# Reworking a Nanobody Against a Bacterial Response Regulator Domain, One Mutant at a Time

The target is a response regulatory domain-containing protein from Chloroflexota.

Target sequence: MTRTEKNKKKILLVEDEPIVGRLCTRILNAEGFEVDFVPDGRMAMRAVENTDYDLCVSDIRLPGLTGIELYERLKENKPELSLRMIFITGDTMNVNVRSFIQESGIPCLMKPFTPEKLVAAVKALLE

Starting nanobody, the first reference, numbered sequentially along the chain: EVQLVESGGGVVQPGGSLRLSCVASRIKFRQHSFAWYRQTPGNQRDWLATIQIIDIEFYADSVKGRFTVSRDNAKNTVYLQMNSLRPEDTALYYCRDLRYDYWGQGTLVTVSS

Every structure and every binding outcome below is a computer prediction; none has been measured.

1. The first mutant is K28I/F58Y/L98P. In the reference, the binder's K28 only grazes the target's E127, F58 lies against I101 and Q102, and L98 rests on E103 and G105. What happens to predicted binding with K28I/F58Y/L98P is that it goes up. I28 has no lasting contact, Y58 keeps its two neighbors, and P98 moves to S104. Nearby, the binder's R99 now reaches G105 and I106, and Y100 reaches L83. These new contacts may explain the gain, but the three swaps can't be separated. This mutant becomes the reference.

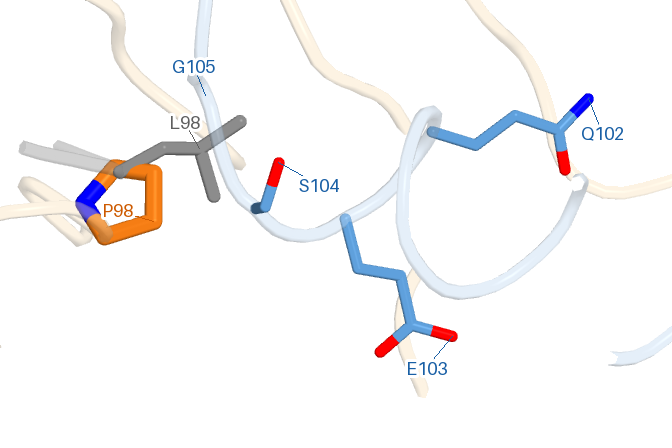
L98P on the binder, with the old side chain in gray, the new one in orange and target residues Q102, E103, S104 and G105 in blue. Throughout, dashed lines are the polar contacts of just the one model drawn; the text goes by what most predictions agree on, which may be fewer bonds.

2. Next comes I53L/Y58F/P98W. I53 sits against the target's P107 and L125, Y58 against I101 and Q102, and P98 against S104. I53L/Y58F/P98W is predicted to be, relative to the reference, highly detrimental to binding the target. L53 and W98 actually touch more residues than before, but the neighboring Q52 loses its hydrogen bond to the backbone of C108 and its contact with P107. Tryptophan is far bulkier than proline, so crowding is a plausible cause. The reference stands.

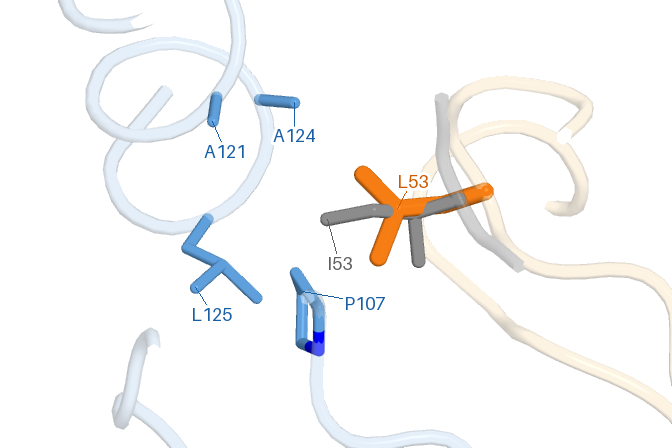
I53L on the binder, near target residues P107, A121, A124 and L125.

3. The mutant I54P/P98S/R99K alters three contact positions. I54 leans on the target's A121 and P98 on S104, while the side chain of R99 hydrogen-bonds to the backbone of L83 and lies along G105 and I106. If I54P/P98S/R99K is introduced into the binder, binding to the target is predicted to weaken severely. The model no longer places the binder with any confidence, so there are no new contacts to read. Proline is rigid and may disturb the loop at 54, though any of the three could be responsible. The reference is unchanged.

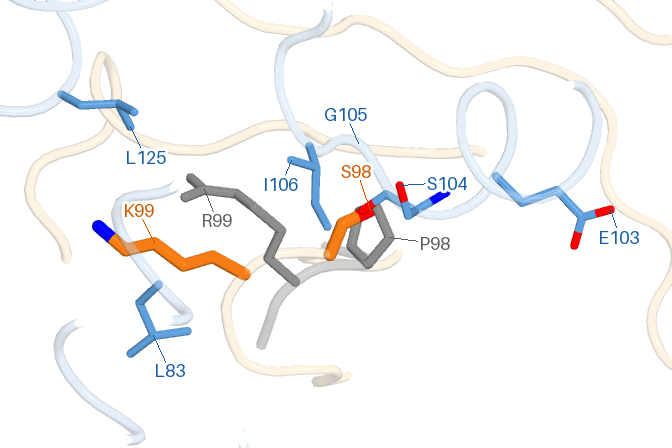
R99K and P98S on the binder, near target residues L83, E103, S104, G105, I106 and L125.

4. Y58F/Y100T changes two tyrosines. Y58 touches the target's I101 and Q102; Y100 covers L83. The Y58F/Y100T variant is predicted to show far weaker binding than the reference. F58 holds the same two neighbors, but T100 finds no lasting partner, and R99 lets go of G105. Threonine is probably too small to replace the aromatic ring over L83. The mutant is dropped.

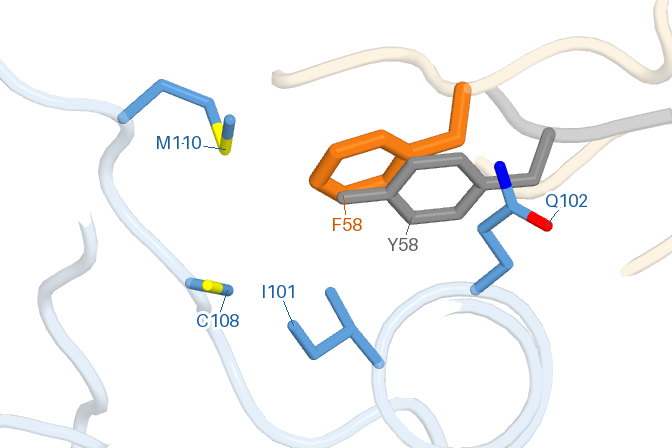
Y58F on the binder, near target residues I101, Q102, C108 and M110.

5. T50Q/P98G lengthens one side chain and removes another. T50 hydrogen-bonds through its side chain to the backbone of the target's Q102, and P98 rests on S104. What happens to predicted binding with T50Q/P98G is that it goes down steeply. Q50 keeps the hydrogen bond, while G98 merely brushes E103 and S104. Y100 also loses L83, and W47 loses E103. Glycine has no side chain to pack with, which may be part of the cost; the share due to T50Q is unknown. The reference stays.

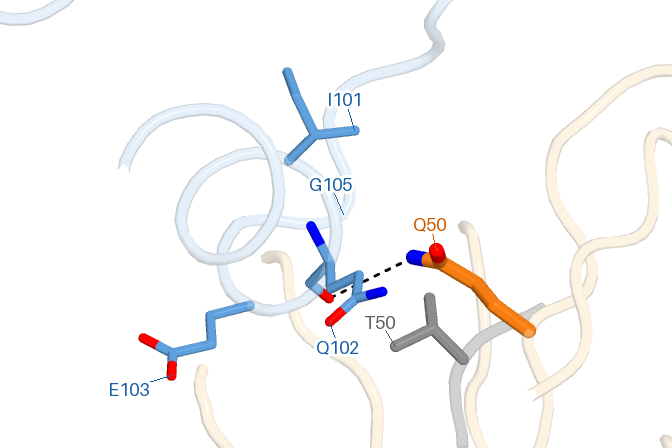
T50Q on the binder, near target residues I101, Q102, E103 and G105.

6. The mutant Q52D/I53V/R99K changes three residues that meet the target's 105–107 loop. Q52 hydrogen-bonds to the backbone of I106 and C108 and touches P107; I53 meets P107 and L125; R99 bonds to the backbone of L83 and lies on G105 and I106. Q52D/I53V/R99K is predicted to be, relative to the reference, neutral for binding the target. D52 only skims G105 and P107, V53 settles on A124 and L125, and K99 keeps just L83. Gains and losses may be cancelling out. With no clear advantage, the mutant isn't carried forward.

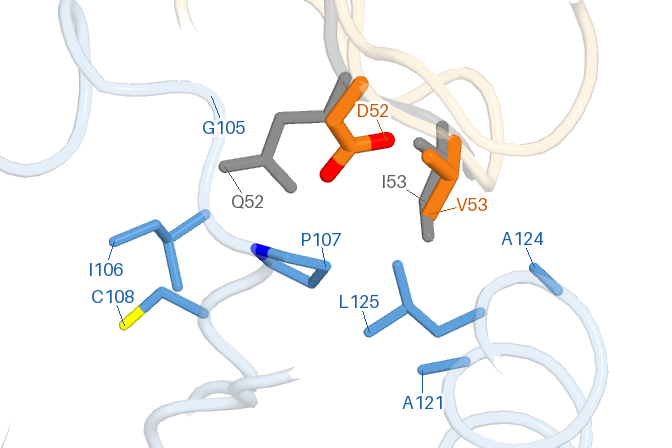
I53V and Q52D on the binder, near target residues G105, I106, P107, C108, A121, A124 and L125.

7. Y58F/Y100L puts a greasy side chain at position 100. As before, Y58 touches the target's I101 and Q102, and Y100 covers L83. If Y58F/Y100L is introduced into the binder, binding to the target is expected to weaken greatly. F58 again keeps its neighbors, and L100 has no steady contact. Leucine is hydrophobic but not aromatic, so greasiness alone seems not to replace tyrosine here, although Y58F may contribute. The reference holds.

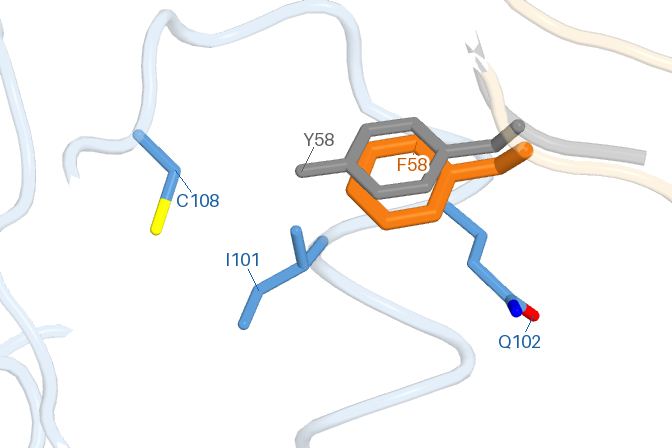
Y58F on the binder, near target residues I101, Q102 and C108.

8. I56L/R96N works at the fringe of the interface. I56 grazes the target's C108, and R96 grazes E103. The I56L/R96N variant is expected to show weaker binding than the reference. L56 still grazes C108, while N96 touches nothing steadily. Losing a positive charge near the acidic E103 could matter, but such slight contacts explain little. The reference remains.

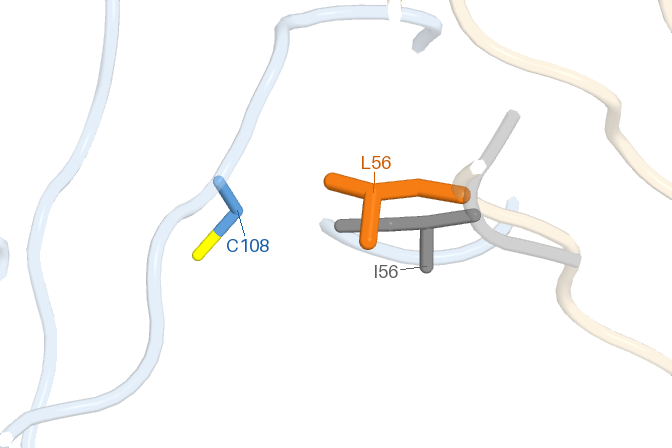
I56L on the binder, near target residue C108.

9. Q52D/I53V repeats two swaps from mutant 6 but leaves R99 alone. In the reference, Q52 hydrogen-bonds to the backbone of the target's I106 and C108 and touches P107, while I53 meets P107 and L125. What happens to predicted binding with Q52D/I53V is that it goes up. D52 barely meets G105 and P107, and V53 lies on A124 and L125, just as in mutant 6. The contacts don't explain why giving up those hydrogen bonds helps. The comparison does isolate R99K: with lysine there, the predicted gain disappears. Both residues are positively charged, so arginine's larger, flatter end is the likelier difference. Q52D/I53V becomes the reference.

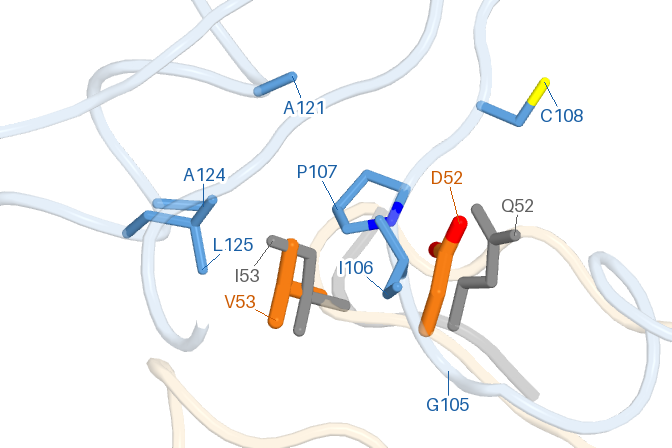
I53V and Q52D on the binder, near target residues G105, I106, P107, C108, A121, A124 and L125.

10. E57T/P98G/D101G follows. E57 and D101 have no steady target contact, and P98 rests on the target's S104. E57T/P98G/D101G is predicted to be, relative to the reference, detrimental to binding the target. T57 and G101 still touch nothing, G98 only brushes S104, and R99 shifts off G105 and I106 to lie on L83. Two glycines probably loosen this loop, though the swaps weren't separated. The reference stays put.

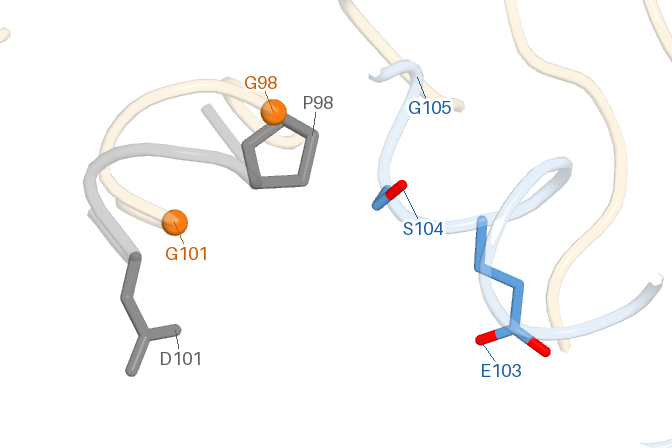
P98G and D101G on the binder, near target residues E103, S104 and G105.

11. Q31Y/R99K pairs a new aromatic with the lysine seen earlier. Q31's side chain hydrogen-bonds to the backbone of the target's E127; R99 bonds to the backbone of L83 and covers G105 and I106. If Q31Y/R99K is introduced into the binder, binding to the target is predicted to weaken drastically. Y31 keeps its hydrogen bond and adds contact with A124 and E127, yet K99 retains only L83. Losing arginine's reach is a likely part of the cost; whether Y31 adds to it is unclear. The mutant is set aside.

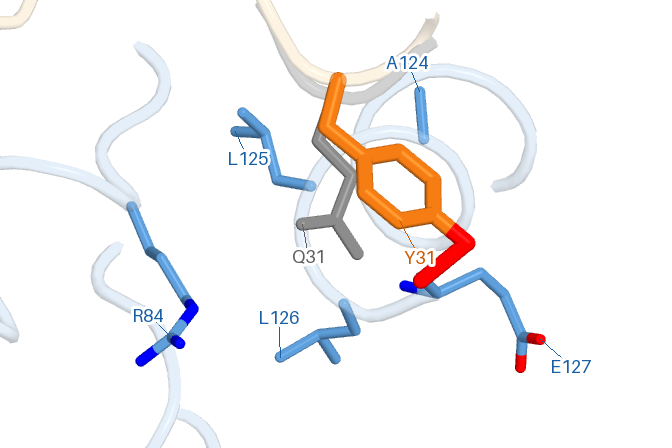
Q31Y on the binder, near target residues R84, A124, L125, L126 and E127.

12. Q31D/I54V changes one polar and one hydrophobic contact. Q31 hydrogen-bonds to the backbone of the target's E127, and I54 sits on A120 and A121. The Q31D/I54V variant is predicted to show much weaker binding than the reference. The whole binder shifts: D31 only grazes L83, V54 moves to P107, A124 and L125, and R30 also loses its bond to E127's backbone. An acidic side chain is probably unwelcome beside the acidic E127, but I54V may share the blame. The reference is kept.

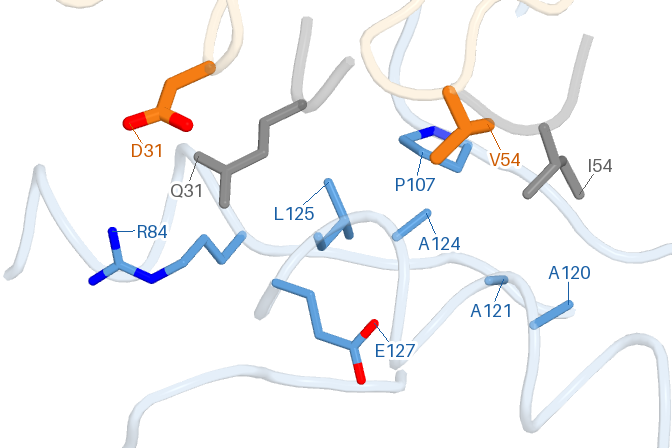
I54V and Q31D on the binder, near target residues R84, P107, A120, A121, A124, L125 and E127.

13. V53Q/Y58R/R99K comes next. V53 lies on the target's A124 and L125, Y58 on Q102, and R99 on G105 and I106 with a bond to the backbone of L83. What happens to predicted binding with V53Q/Y58R/R99K is that it goes down. Q53 touches P107 and L125, R58 stays on Q102, and K99 keeps the L83 bond but gives up G105. Polar glutamine is a poorer match than valine for greasy L125, one likely factor among three. The reference stands.

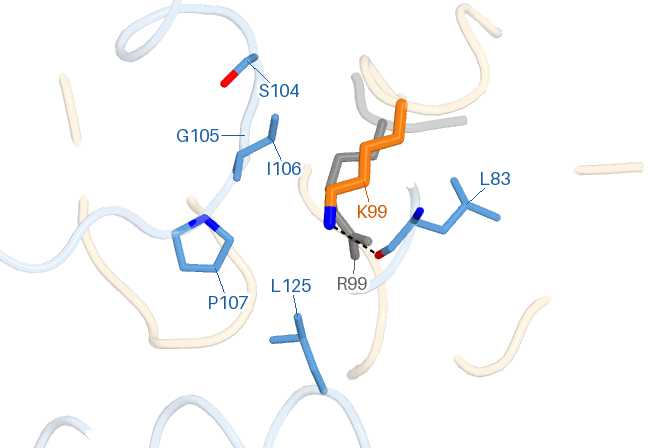
R99K on the binder, near target residues L83, S104, G105, I106, P107 and L125.

14. D52P/Y58L/P98L replaces three more side chains. D52 grazes the target's G105 and P107, Y58 touches Q102, and P98 rests on S104. D52P/Y58L/P98L is predicted to be, relative to the reference, severely detrimental to binding the target. The modelled placement becomes too uncertain to interpret. Losing the charge at 52 and the polar group at 58 may be to blame, but no single swap can be named. The reference doesn't change.

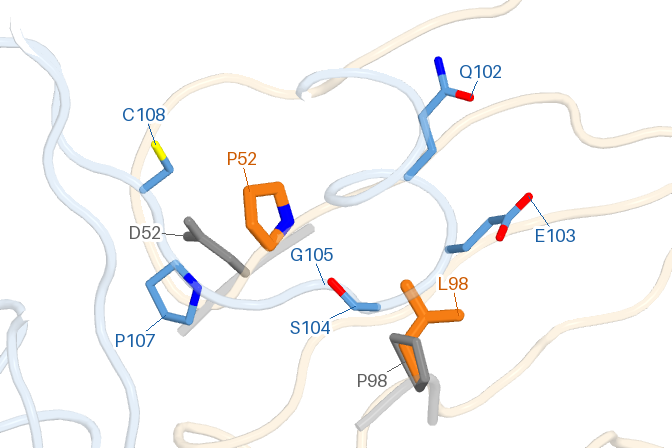
P98L and D52P on the binder, near target residues Q102, E103, S104, G105, P107 and C108.

15. D52N/Y58F makes two small changes. D52 grazes the target's G105 and P107; Y58 touches Q102. If D52N/Y58F is introduced into the binder, binding to the target is expected to weaken heavily. N52 gains a hydrogen bond to the backbone of G105, and F58 stays on Q102, but the binder shifts, and Q31 loses its bond to E127's backbone. The new bond apparently doesn't repay what the shift costs. The reference stays.

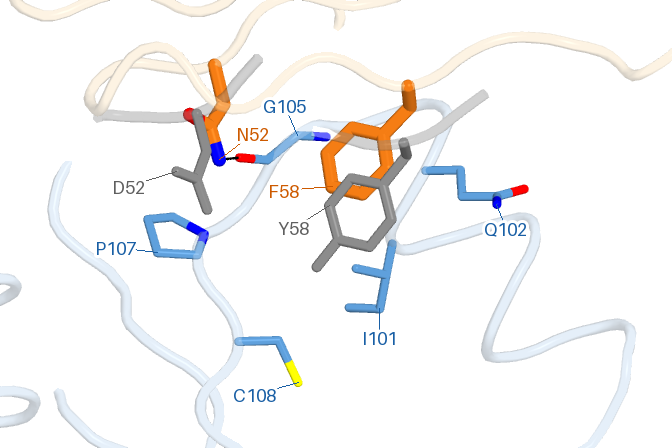
Y58F and D52N on the binder, near target residues I101, Q102, G105, P107 and C108.

16. D52E/V53L/P98F enlarges three side chains. D52 grazes the target's G105 and P107, V53 packs against A124 and L125, and P98 against S104. The D52E/V53L/P98F variant is expected to show far weaker binding than the reference. Here too, the model can't settle on a placement. Added bulk at three points is a likely cause, though not one that can be assigned to any single swap. The reference holds.

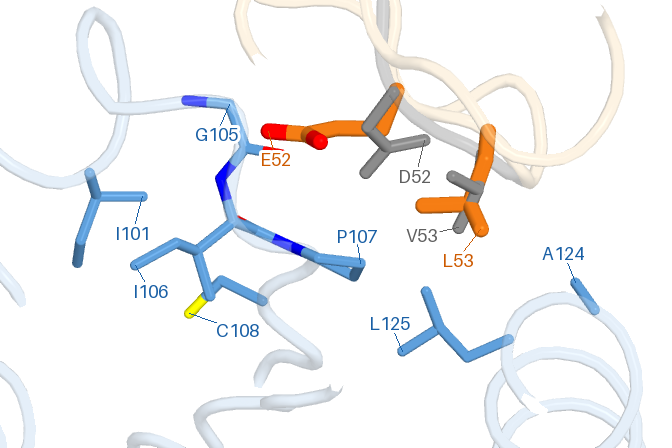
V53L and D52E on the binder, near target residues I101, G105, I106, P107, C108, A124 and L125.

17. I56T/E57T alters two neighbors at the interface edge. I56 grazes the target's C108 and K117, and E57 touches nothing steadily. What happens to predicted binding with I56T/E57T is that it goes up. Neither threonine has a steady target contact, so the contacts don't explain the gain. This mutant becomes the reference.

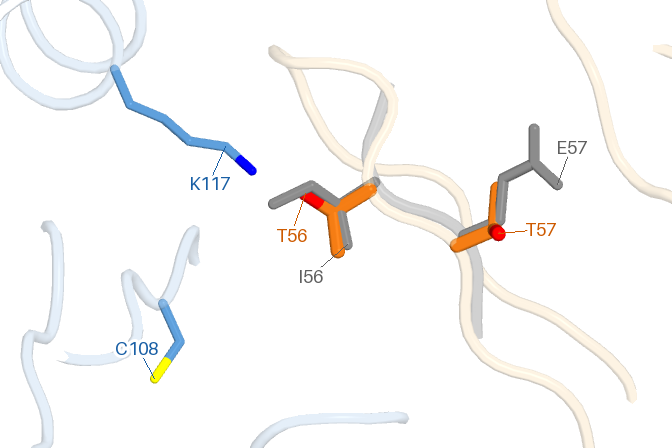
I56T and E57T on the binder, near target residues C108 and K117.

The best design overall is this last reference, which carries K28I, F58Y, L98P, Q52D, I53V, I56T and E57T. Its predicted binding is far stronger than the starting nanobody's.

Final sequence: EVQLVESGGGVVQPGGSLRLSCVASRIIFRQHSFAWYRQTPGNQRDWLATIDVIDTTYYADSVKGRFTVSRDNAKNTVYLQMNSLRPEDTALYYCRDPRYDYWGQGTLVTVSS

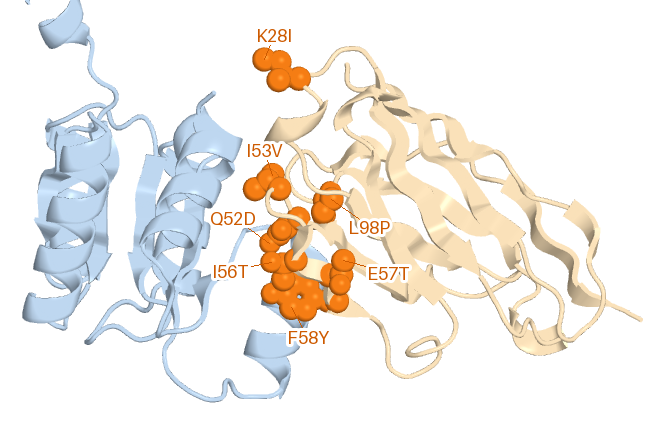
The whole final complex, target in pale blue and binder in pale orange, with side chains that differ from the start as orange spheres.

What does this target want from a binder? The predictions favor arginine at 99, reaching the backbone of L83 and lying along G105 and I106. This is the best-supported lesson, because adding lysine there is enough to erase a predicted gain. Tyrosine at 100 seems to suit L83; threonine and leucine both fare badly there, though always beside Y58F. At 98, compact proline against S104 looks best: glycine, serine, leucine, phenylalanine and tryptophan all accompany predicted losses, always with other swaps.

Against A120, A121, A124 and L125, the predictions favor medium-sized hydrophobic side chains, valine at 53 and isoleucine at 54. Aspartate at 52 does well with V53, while asparagine, glutamate and proline there all accompany large predicted losses. Polar T50 and Q31, which bond to the backbone of Q102 and E127, are best left alone, as is Y58 beside Q102; no replacement tried for them helps, although none was tested singly. At the edge, paired threonines at 56 and 57 are favored for reasons the contacts don't reveal.

Above all, avoid judging a swap by contact count: several mutants gain contacts and are still predicted to bind worse.